Designing a nanobody against a GLPGLI family protein

How does a binder take hold of a surface where charged and oily side chains sit side by side? That is the problem posed by this site on a GLPGLI family protein from Bacteroidota, which is assembled from helices, loops and strands. Covering a nonpolar group is generally favourable, but covering its polar neighbour strips away water, and the binder has to offer something in return.

The target sequence is: MKNVCVALLILASTIIGNSQSLQRDNLLGIHVMDIQLNPGITLEDFSAFFVSKVIPEYEKYWIGLKGHLVKSVRGEYKDKLAVMWVFATEPTRDYYFNPDGTMNEREVIALKKVEKIEDELKTKFGSYSVEYKDDWVVK

Our binder is a nanobody of 117 residues, and it starts as: QVQLVESGGGLVQAGDSLRLSCAASGRTDSIYYMGWFRQAPGKERERVASIILSINSTDYADSVKGRFTISRDNAKRTLYLQMNTLKPEDTAVYYCAAQDYRATLYWGQGTQVTVSS

The predicted pose of the binder on its target:
Amino acid sequence: MKNVCVALLILASTIIGNSQSLQRDNLLGIHVMDIQLNPGITLEDFSAFFVSKVIPEYEKYWIGLKGHLVKSVRGEYKDKLAVMWVFATEPTRDYYFNPDGTMNEREVIALKKVEKIEDELKTKFGSYSVEYKDDWVVK
Amino acid sequence: QVQLVESGGGLVQAGDSLRLSCAASGRTDSIYYMGWFRQAPGKERERVASIILSINSTDYADSVKGRFTISRDNAKRTLYLQMNTLKPEDTAVYYCAAQDYRATLYWGQGTQVTVSS
Repeated sequence: MKNVCVALLILASTIIGNSQSLQRDNLLGIHVMDIQLNPGITLEDFSAFFVSKVIPEYEKYWIGLKGHLVKSVRGEYKDKLAVMWVFATEPTRDYYFNPDGTMNEREVIALKKVEKIEDELKTKFGSYSVEYKDDWVVK
Repeated sequence: QVQLVESGGGLVQAGDSLRLSCAASGRTDSIYYMGWFRQAPGKERERVASIILSINSTDYADSVKGRFTISRDNAKRTLYLQMNTLKPEDTAVYYCAAQDYRATLYWGQGTQVTVSS
């Protein structure tokens, strides 16, 4: 019994470590995308690059940020893509913004770091814009 | 080094629409953020709508979602705010703002919007 409990805890730790489980107080932001594909490019091509290259670059430069590309399968935004950005906490996101909602220097520096990958996305796959929806805190 | 000039304010009736414009000039190549703010008498200035230019990301205050639309024309370096279904509580001085890569904040002079019942 003791060895079985230790094995289960180890497996649970490994599973949690490989999945990006939502935790209490995480801040979720949904950014609905409007995408204009380059000639001959599929949404699948765009999505694959966004997931494999663009999201990891953002995660590298914003402390405590994780990203997920999601697709609406029903409702007002059916078939649209969005990026779900998950900050560790609301203060972690607010580390990048002034109280009045303007960017601080940290946000501007981070945005500069992703310009190259954003330019590559646009040149090879397509342009996009995002509409910021609601922020959500995990309870 | 950045100059912002608002236009398009005025007196309108509740339910009307207005379009605000903000012409940017000077060293605009390093601008990463633009937005519309408003200040009613006796209240603090509040963000109305904003756009992060490098990623084309828009955000709105809850009180204006679905009624106001921020947009820009890169060729003319102009920021717009389309204000539909105006309410008396939208009465304020509206300011255009921009931030450069060092987060330096530039403000326009403001344009008055007055919404009567």

Every structure and every outcome here comes from computation, and none from measurement. Residues are numbered sequentially along each chain, without an antibody numbering scheme, and CDR1, CDR2 and CDR3 are the nanobody's variable loops. We compare each mutant with the parent sequence, meaning the best design so far. The starting design cannot be placed on the target with confidence, so we begin with no contacts to guide us.

1. The first mutant has phenylalanine in place of Tyr32, in the binder's CDR1. Under this edit, interaction with the target is predicted to be disfavoured. The aromatic ring stays, and only the hydroxyl, a hydrogen-bonding group, is removed. Neither design has a reliable position on the target, so we cannot say whether that hydroxyl has a partner here, and the parent sequence stays as it is.

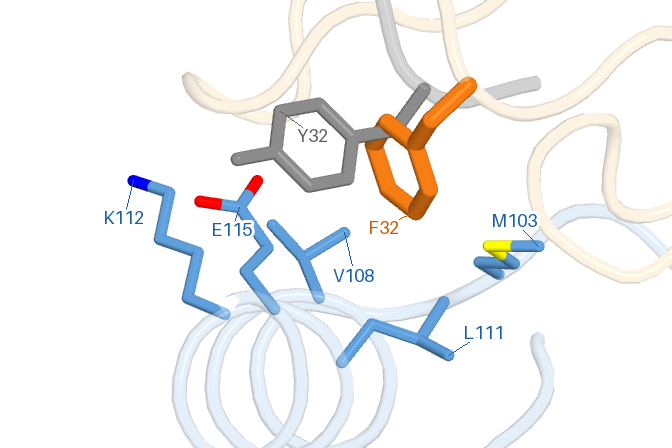
Phenylalanine in place of binder Tyr32, with the old side chain in gray, the new one in orange, and target Met103, Val108, Leu111, Lys112 and Glu115 in blue. In every panel, a dashed line is a polar contact in that particular model; the description keeps to bonds found in a majority of the models.

2. In CDR2 we now have serine in place of Asn56 and glycine in place of Ser57. If the binder takes on this pair, its engagement with the target is expected to be impaired. Both edits remove bulk, and glycine also gives the backbone more freedom. With the placement uncertain before and after, no contact explains the result, and the pair is set aside.

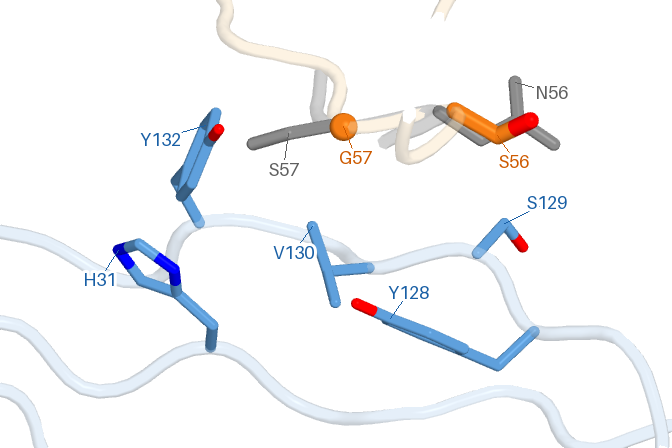
Serine in place of binder Asn56 and glycine in place of Ser57, with target His31, Tyr128, Ser129, Val130 and Tyr132.

3. This mutant carries leucine in place of Tyr32 in CDR1 and tyrosine in place of Leu105 in CDR3. It is predicted to bind more weakly than the parent sequence. One loop gives up an aromatic ring while the other acquires one, but we have no trustworthy complex in which to tell their effects apart. Neither edit is kept.

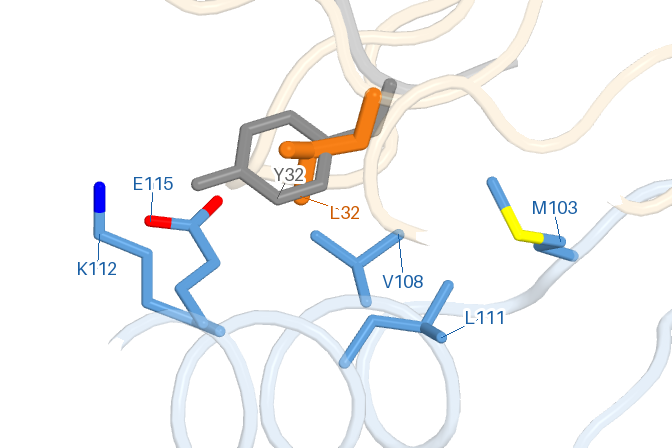
Leucine in place of binder Tyr32, with target Met103, Val108, Leu111, Lys112 and Glu115.

4. Next come histidine in place of Ile52 in CDR2 and leucine in place of Tyr101 in CDR3. With these edits, the modelled interaction is disfavoured. Histidine puts a polar ring where there was a branched hydrocarbon, and leucine does roughly the reverse. The binder's position is again unresolved, so either edit could be responsible, and both are dropped.

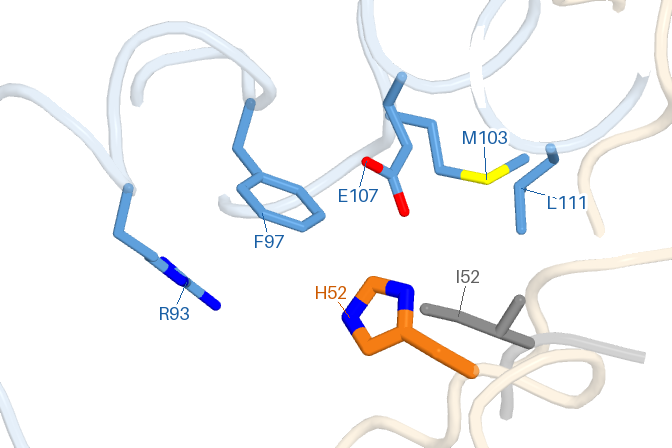
Histidine in place of binder Ile52, with target Arg93, Phe97, Met103, Glu107 and Leu111.

5. Now take valine in place of Ile52, on its own. If the binder adopts this edit, we can expect poorer engagement with the target. Valine keeps the branching and oily character of isoleucine but is a carbon shorter. That hints that reach matters at this CDR2 position, although there is no dependable structure to confirm it. The isoleucine stays.

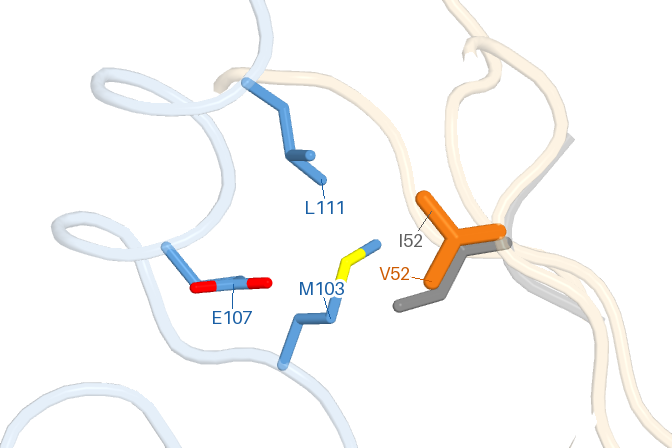
Valine in place of binder Ile52, with target Met103, Glu107 and Leu111.

6. Here we have arginine in place of Tyr32 in CDR1 and phenylalanine in place of Ile55 in CDR2. The mutant shows weaker predicted binding than the parent sequence. It adds a flexible positive charge to one loop and a broad ring to the other, and no convincing binding arrangement emerges. Contacts cannot account for the decline, and the starting design remains the parent sequence.

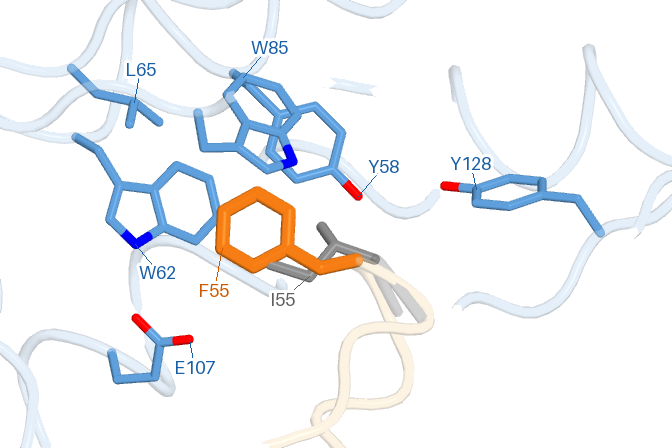
Phenylalanine in place of binder Ile55, with the old binder laid onto the new pose and target Tyr58, Trp62, Leu65, Trp85, Glu107 and Tyr128 drawn.

7. The next mutant has serine in place of Asn56 in CDR2 and aspartate in place of Tyr101 in CDR3. Under these edits, interaction with the target is predicted to be strongly favoured. The old residues had no contacts we could trust, but now the binder settles into a definite position. Its Ser56 rests against target Ser129 and forms a backbone-to-backbone hydrogen bond with target Val130, on a strand. Its Asp101 makes a hydrogen bond, through the backbone, to target Lys112 on a helix. A small serine may let the main chains approach each other, and an acid may suit the neighbourhood of a lysine. We cannot credit either edit alone, particularly since the same serine fares worse alongside glycine in mutant 2. Both edits enter the parent sequence.

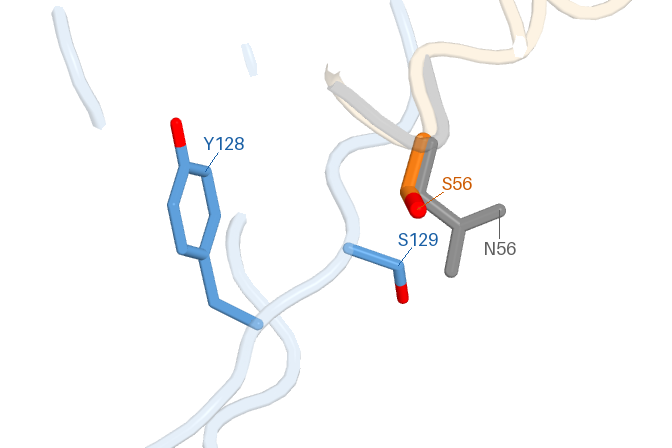
Serine in place of binder Asn56, with target Tyr128 and Ser129.

8. Consider aspartate in place of Arg102, in CDR3. If the binder takes this on, its computed engagement is impaired. The arginine only grazes target Glu105, and the aspartate has similarly faint contact with Glu105 and Val108. Next door, binder Ala103 loses its packing against target Asn104. Bringing a negative charge toward a glutamate may be unfavourable and may nudge the loop, so even a peripheral residue can matter. We keep the arginine.

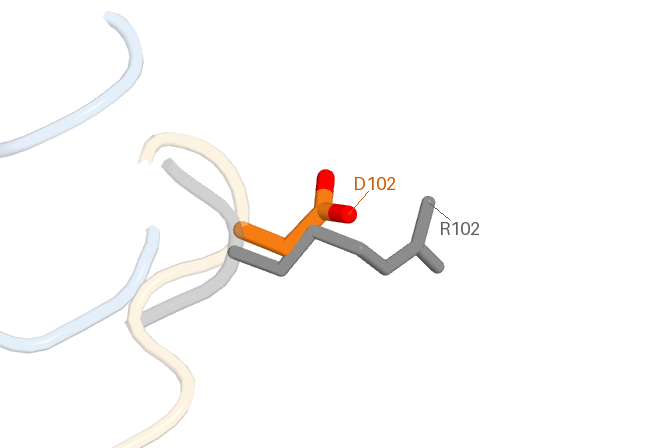
Aspartate in place of binder Arg102, with no target residue near enough to be drawn.

9. Back in CDR2, we have proline in place of Asp59. This mutant is expected to bind far more weakly than the parent sequence. The aspartate lies against Tyr132 on the target's strand, whereas with proline the binder can no longer be placed reliably. Proline restricts the backbone and lacks an amide hydrogen, so it plausibly distorts the stretch of CDR2 that runs along that strand. The edit is discarded.

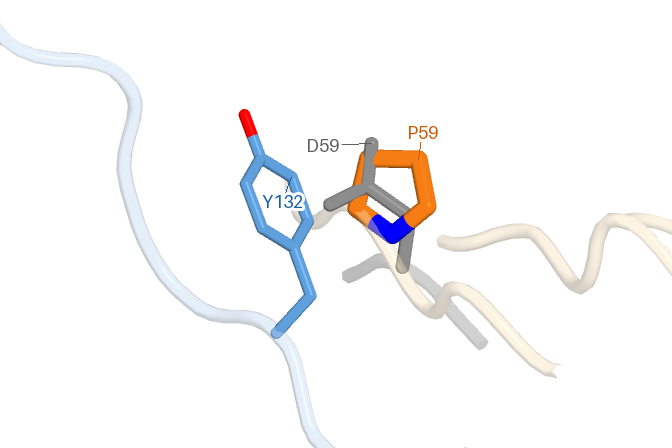
Proline in place of binder Asp59, with target Tyr132.

10. Also in CDR2, take leucine in place of Ser54. With this edit, the predicted interaction is favoured. The serine hardly reaches target Leu111, while the leucine packs against Leu111, Glu115 and Glu118 along the helical surface. Its neighbour, binder Ile55, leaves Leu111 and meets target Glu118 and Tyr128. Why would an oily residue suit glutamates? Their charges sit at the ends of short hydrocarbon stems, and leucine can probably cover those stems while leaving the tips in water. Leu54 joins Ser56 and Asp101 in the parent sequence.

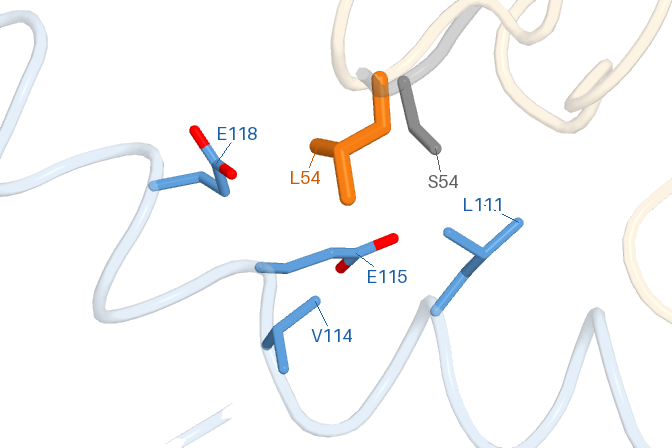
Leucine in place of binder Ser54, with target Leu111, Val114, Glu115 and Glu118.

11. We return to CDR1, with asparagine in place of Tyr32. If the binder carries this edit, its engagement is predicted to suffer. The tyrosine lies across target Val108, Leu111, Lys112 and Glu115, and hydrogen-bonds to Glu115. Asparagine merely brushes Met103 and Val108. Elsewhere, binder Ile52 parts from target Phe97 and binder Ala103 from target Asn104, while binder Phe37 gains contact with target Thr102 and binder Asp62 moves away from the like charge of target Asp134. The likeliest reading is that a short amide cannot supply the ring's coverage or the hydroxyl's reach. That would fit the earlier phenylalanine result too, though no structure was secure then. Tyr32 stays.

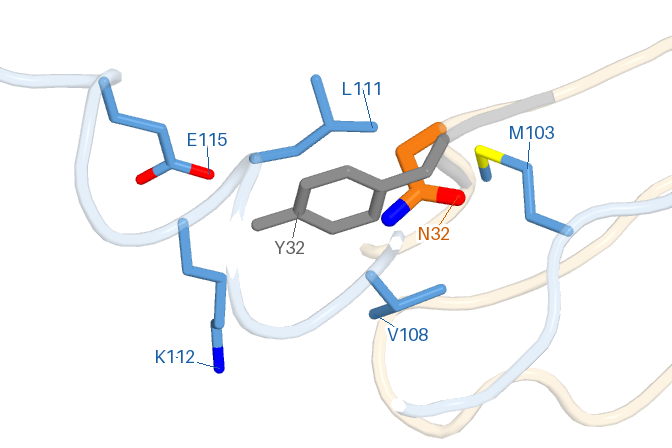
Asparagine in place of binder Tyr32, with target Met103, Val108, Leu111, Lys112 and Glu115.

12. This mutant has histidine in place of Asp101 and tyrosine in place of Arg102, both in CDR3. Its modelled binding is weaker than that of the parent sequence. Locally, little changes: histidine keeps the backbone hydrogen bond and packing with target Lys112, and tyrosine skims Glu105 and Val108 as arginine did, along with Lys112. Farther off, binder Thr58 loses its backbone hydrogen bond with target Tyr132, and binder Ala103 loses target Asn104. The Phe37 contact and the relief at binder Asp62 both recur. The new rings may shift the binder enough to loosen its strand pairing, but we cannot separate their contributions, and neither is retained.

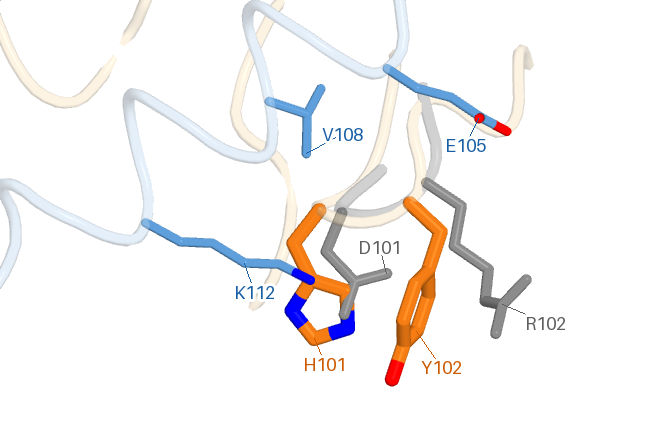
Histidine in place of binder Asp101 and tyrosine in place of Arg102, with target Glu105, Val108 and Lys112.

13. In CDR2, we next have valine in place of Leu54 and phenylalanine in place of Ile55. Under this pair, interaction is computed to be disfavoured. Valine still meets target Leu111 and Glu118 but loses Glu115. Phenylalanine keeps target Glu118 and Tyr128 and adds Tyr58 and Val130. Once more, binder Phe37 reaches target Thr102 and binder Asp62 draws away from target Asp134. New contacts, then, do not guarantee a better design. Valine may be too short, or the ring may fit awkwardly, and the contacts do not settle which. The parent sequence is unchanged.

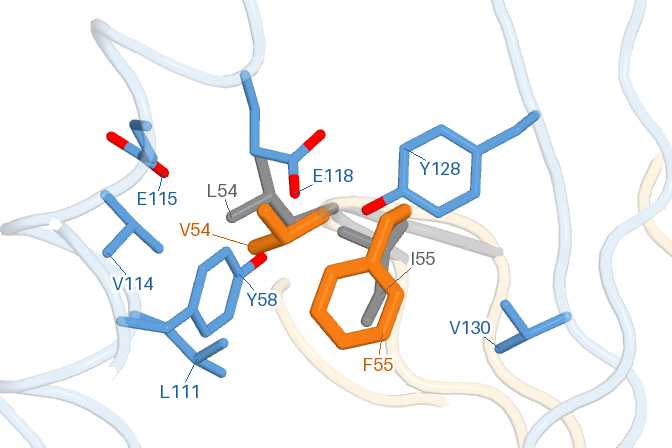
Valine in place of binder Leu54 and phenylalanine in place of Ile55, with target Tyr58, Leu111, Glu115, Glu118, Tyr128 and Val130.

14. Now CDR3 carries glutamate in place of Asp101 and lysine in place of Arg102. If the binder takes on both, its engagement is expected to be preserved at about the same level. Glutamate still packs against target Lys112, though the backbone hydrogen bond is gone. Lysine keeps a glancing contact with target Glu105 and loses the one with Val108. Each edit conserves charge, which suggests, alongside mutants 8 and 12, that charge matters more here than exact shape or that particular hydrogen bond. With no clear gain, we keep Asp101 and Arg102.

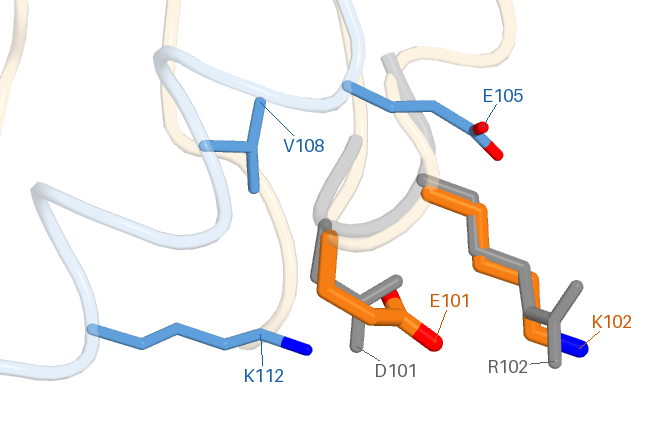
Glutamate in place of binder Asp101 and lysine in place of Arg102, with target Glu105, Val108 and Lys112.

15. Valine in place of Ile52 comes up again, this time in the CDR2 of the current parent sequence. The mutant is predicted to bind more weakly than that parent. Isoleucine touches both Phe97 in a target loop and Leu111 on the helix, while valine reaches only Leu111. Since this edit stands alone, we can reasonably infer that the extra carbon helps bridge those nonpolar side chains. The result agrees with mutant 5, and Ile52 stays.

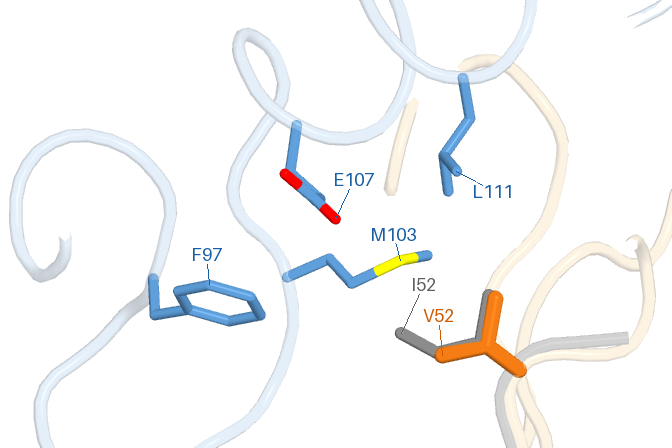
Valine in place of binder Ile52, with target Phe97, Met103, Glu107 and Leu111.

The best design overall is mutant 10, with leucine in place of Ser54, serine in place of Asn56 and aspartate in place of Tyr101. It is predicted to be far better than the starting design, and its interface is modelled with confidence.

Its sequence is: QVQLVESGGGLVQAGDSLRLSCAASGRTDSIYYMGWFRQAPGKERERVASIILLISSTDYADSVKGRFTISRDNAKRTLYLQMNTLKPEDTAVYYCAAQDDRATLYWGQGTQVTVSS

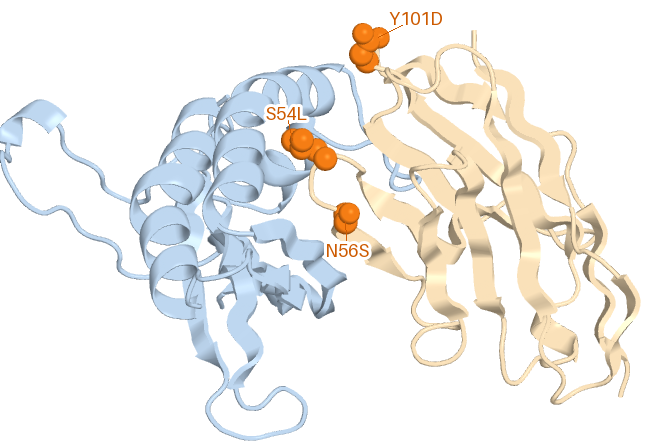
The whole final complex, with the target in pale blue, the binder in pale orange and the side chains that differ from the start as orange spheres.

So what does this target want from a binder? Along its helical surface, the predictions favour side chains with nonpolar bulk and enough reach. Binder Tyr32 covers the helix and hydrogen-bonds to target Glu115, binder Ile52 bridges target Phe97 and Leu111, and binder Leu54 and Ile55 extend the packing toward target Glu118 and Tyr128.

Along the target's strand, they favour a CDR2 backbone that is free to pair, with binder Ser56 and Thr58 bonding to target Val130, Thr58 also to target Tyr132, and binder Asp59 resting against that tyrosine. In CDR3 they favour an acid at position 101, beside target Lys112, and a base at 102, near target Glu105, although the edits at 56 and 101 are never tested alone. Binder Tyr33, Gln99, Ala103 and Leu105 cover the target from Thr102 to Glu105, and framework Lys65 forms a salt bridge with target Asp134, but no mutant isolates their worth.

The predictions argue against replacing the binder's tyrosine at 32, shortening the side chain at 52, putting an acid at 102, or combining valine at 54 with phenylalanine at 55, or histidine at 101 with tyrosine at 102. Above all, they argue against proline at 59, beside the stretch of backbone that pairs with the target.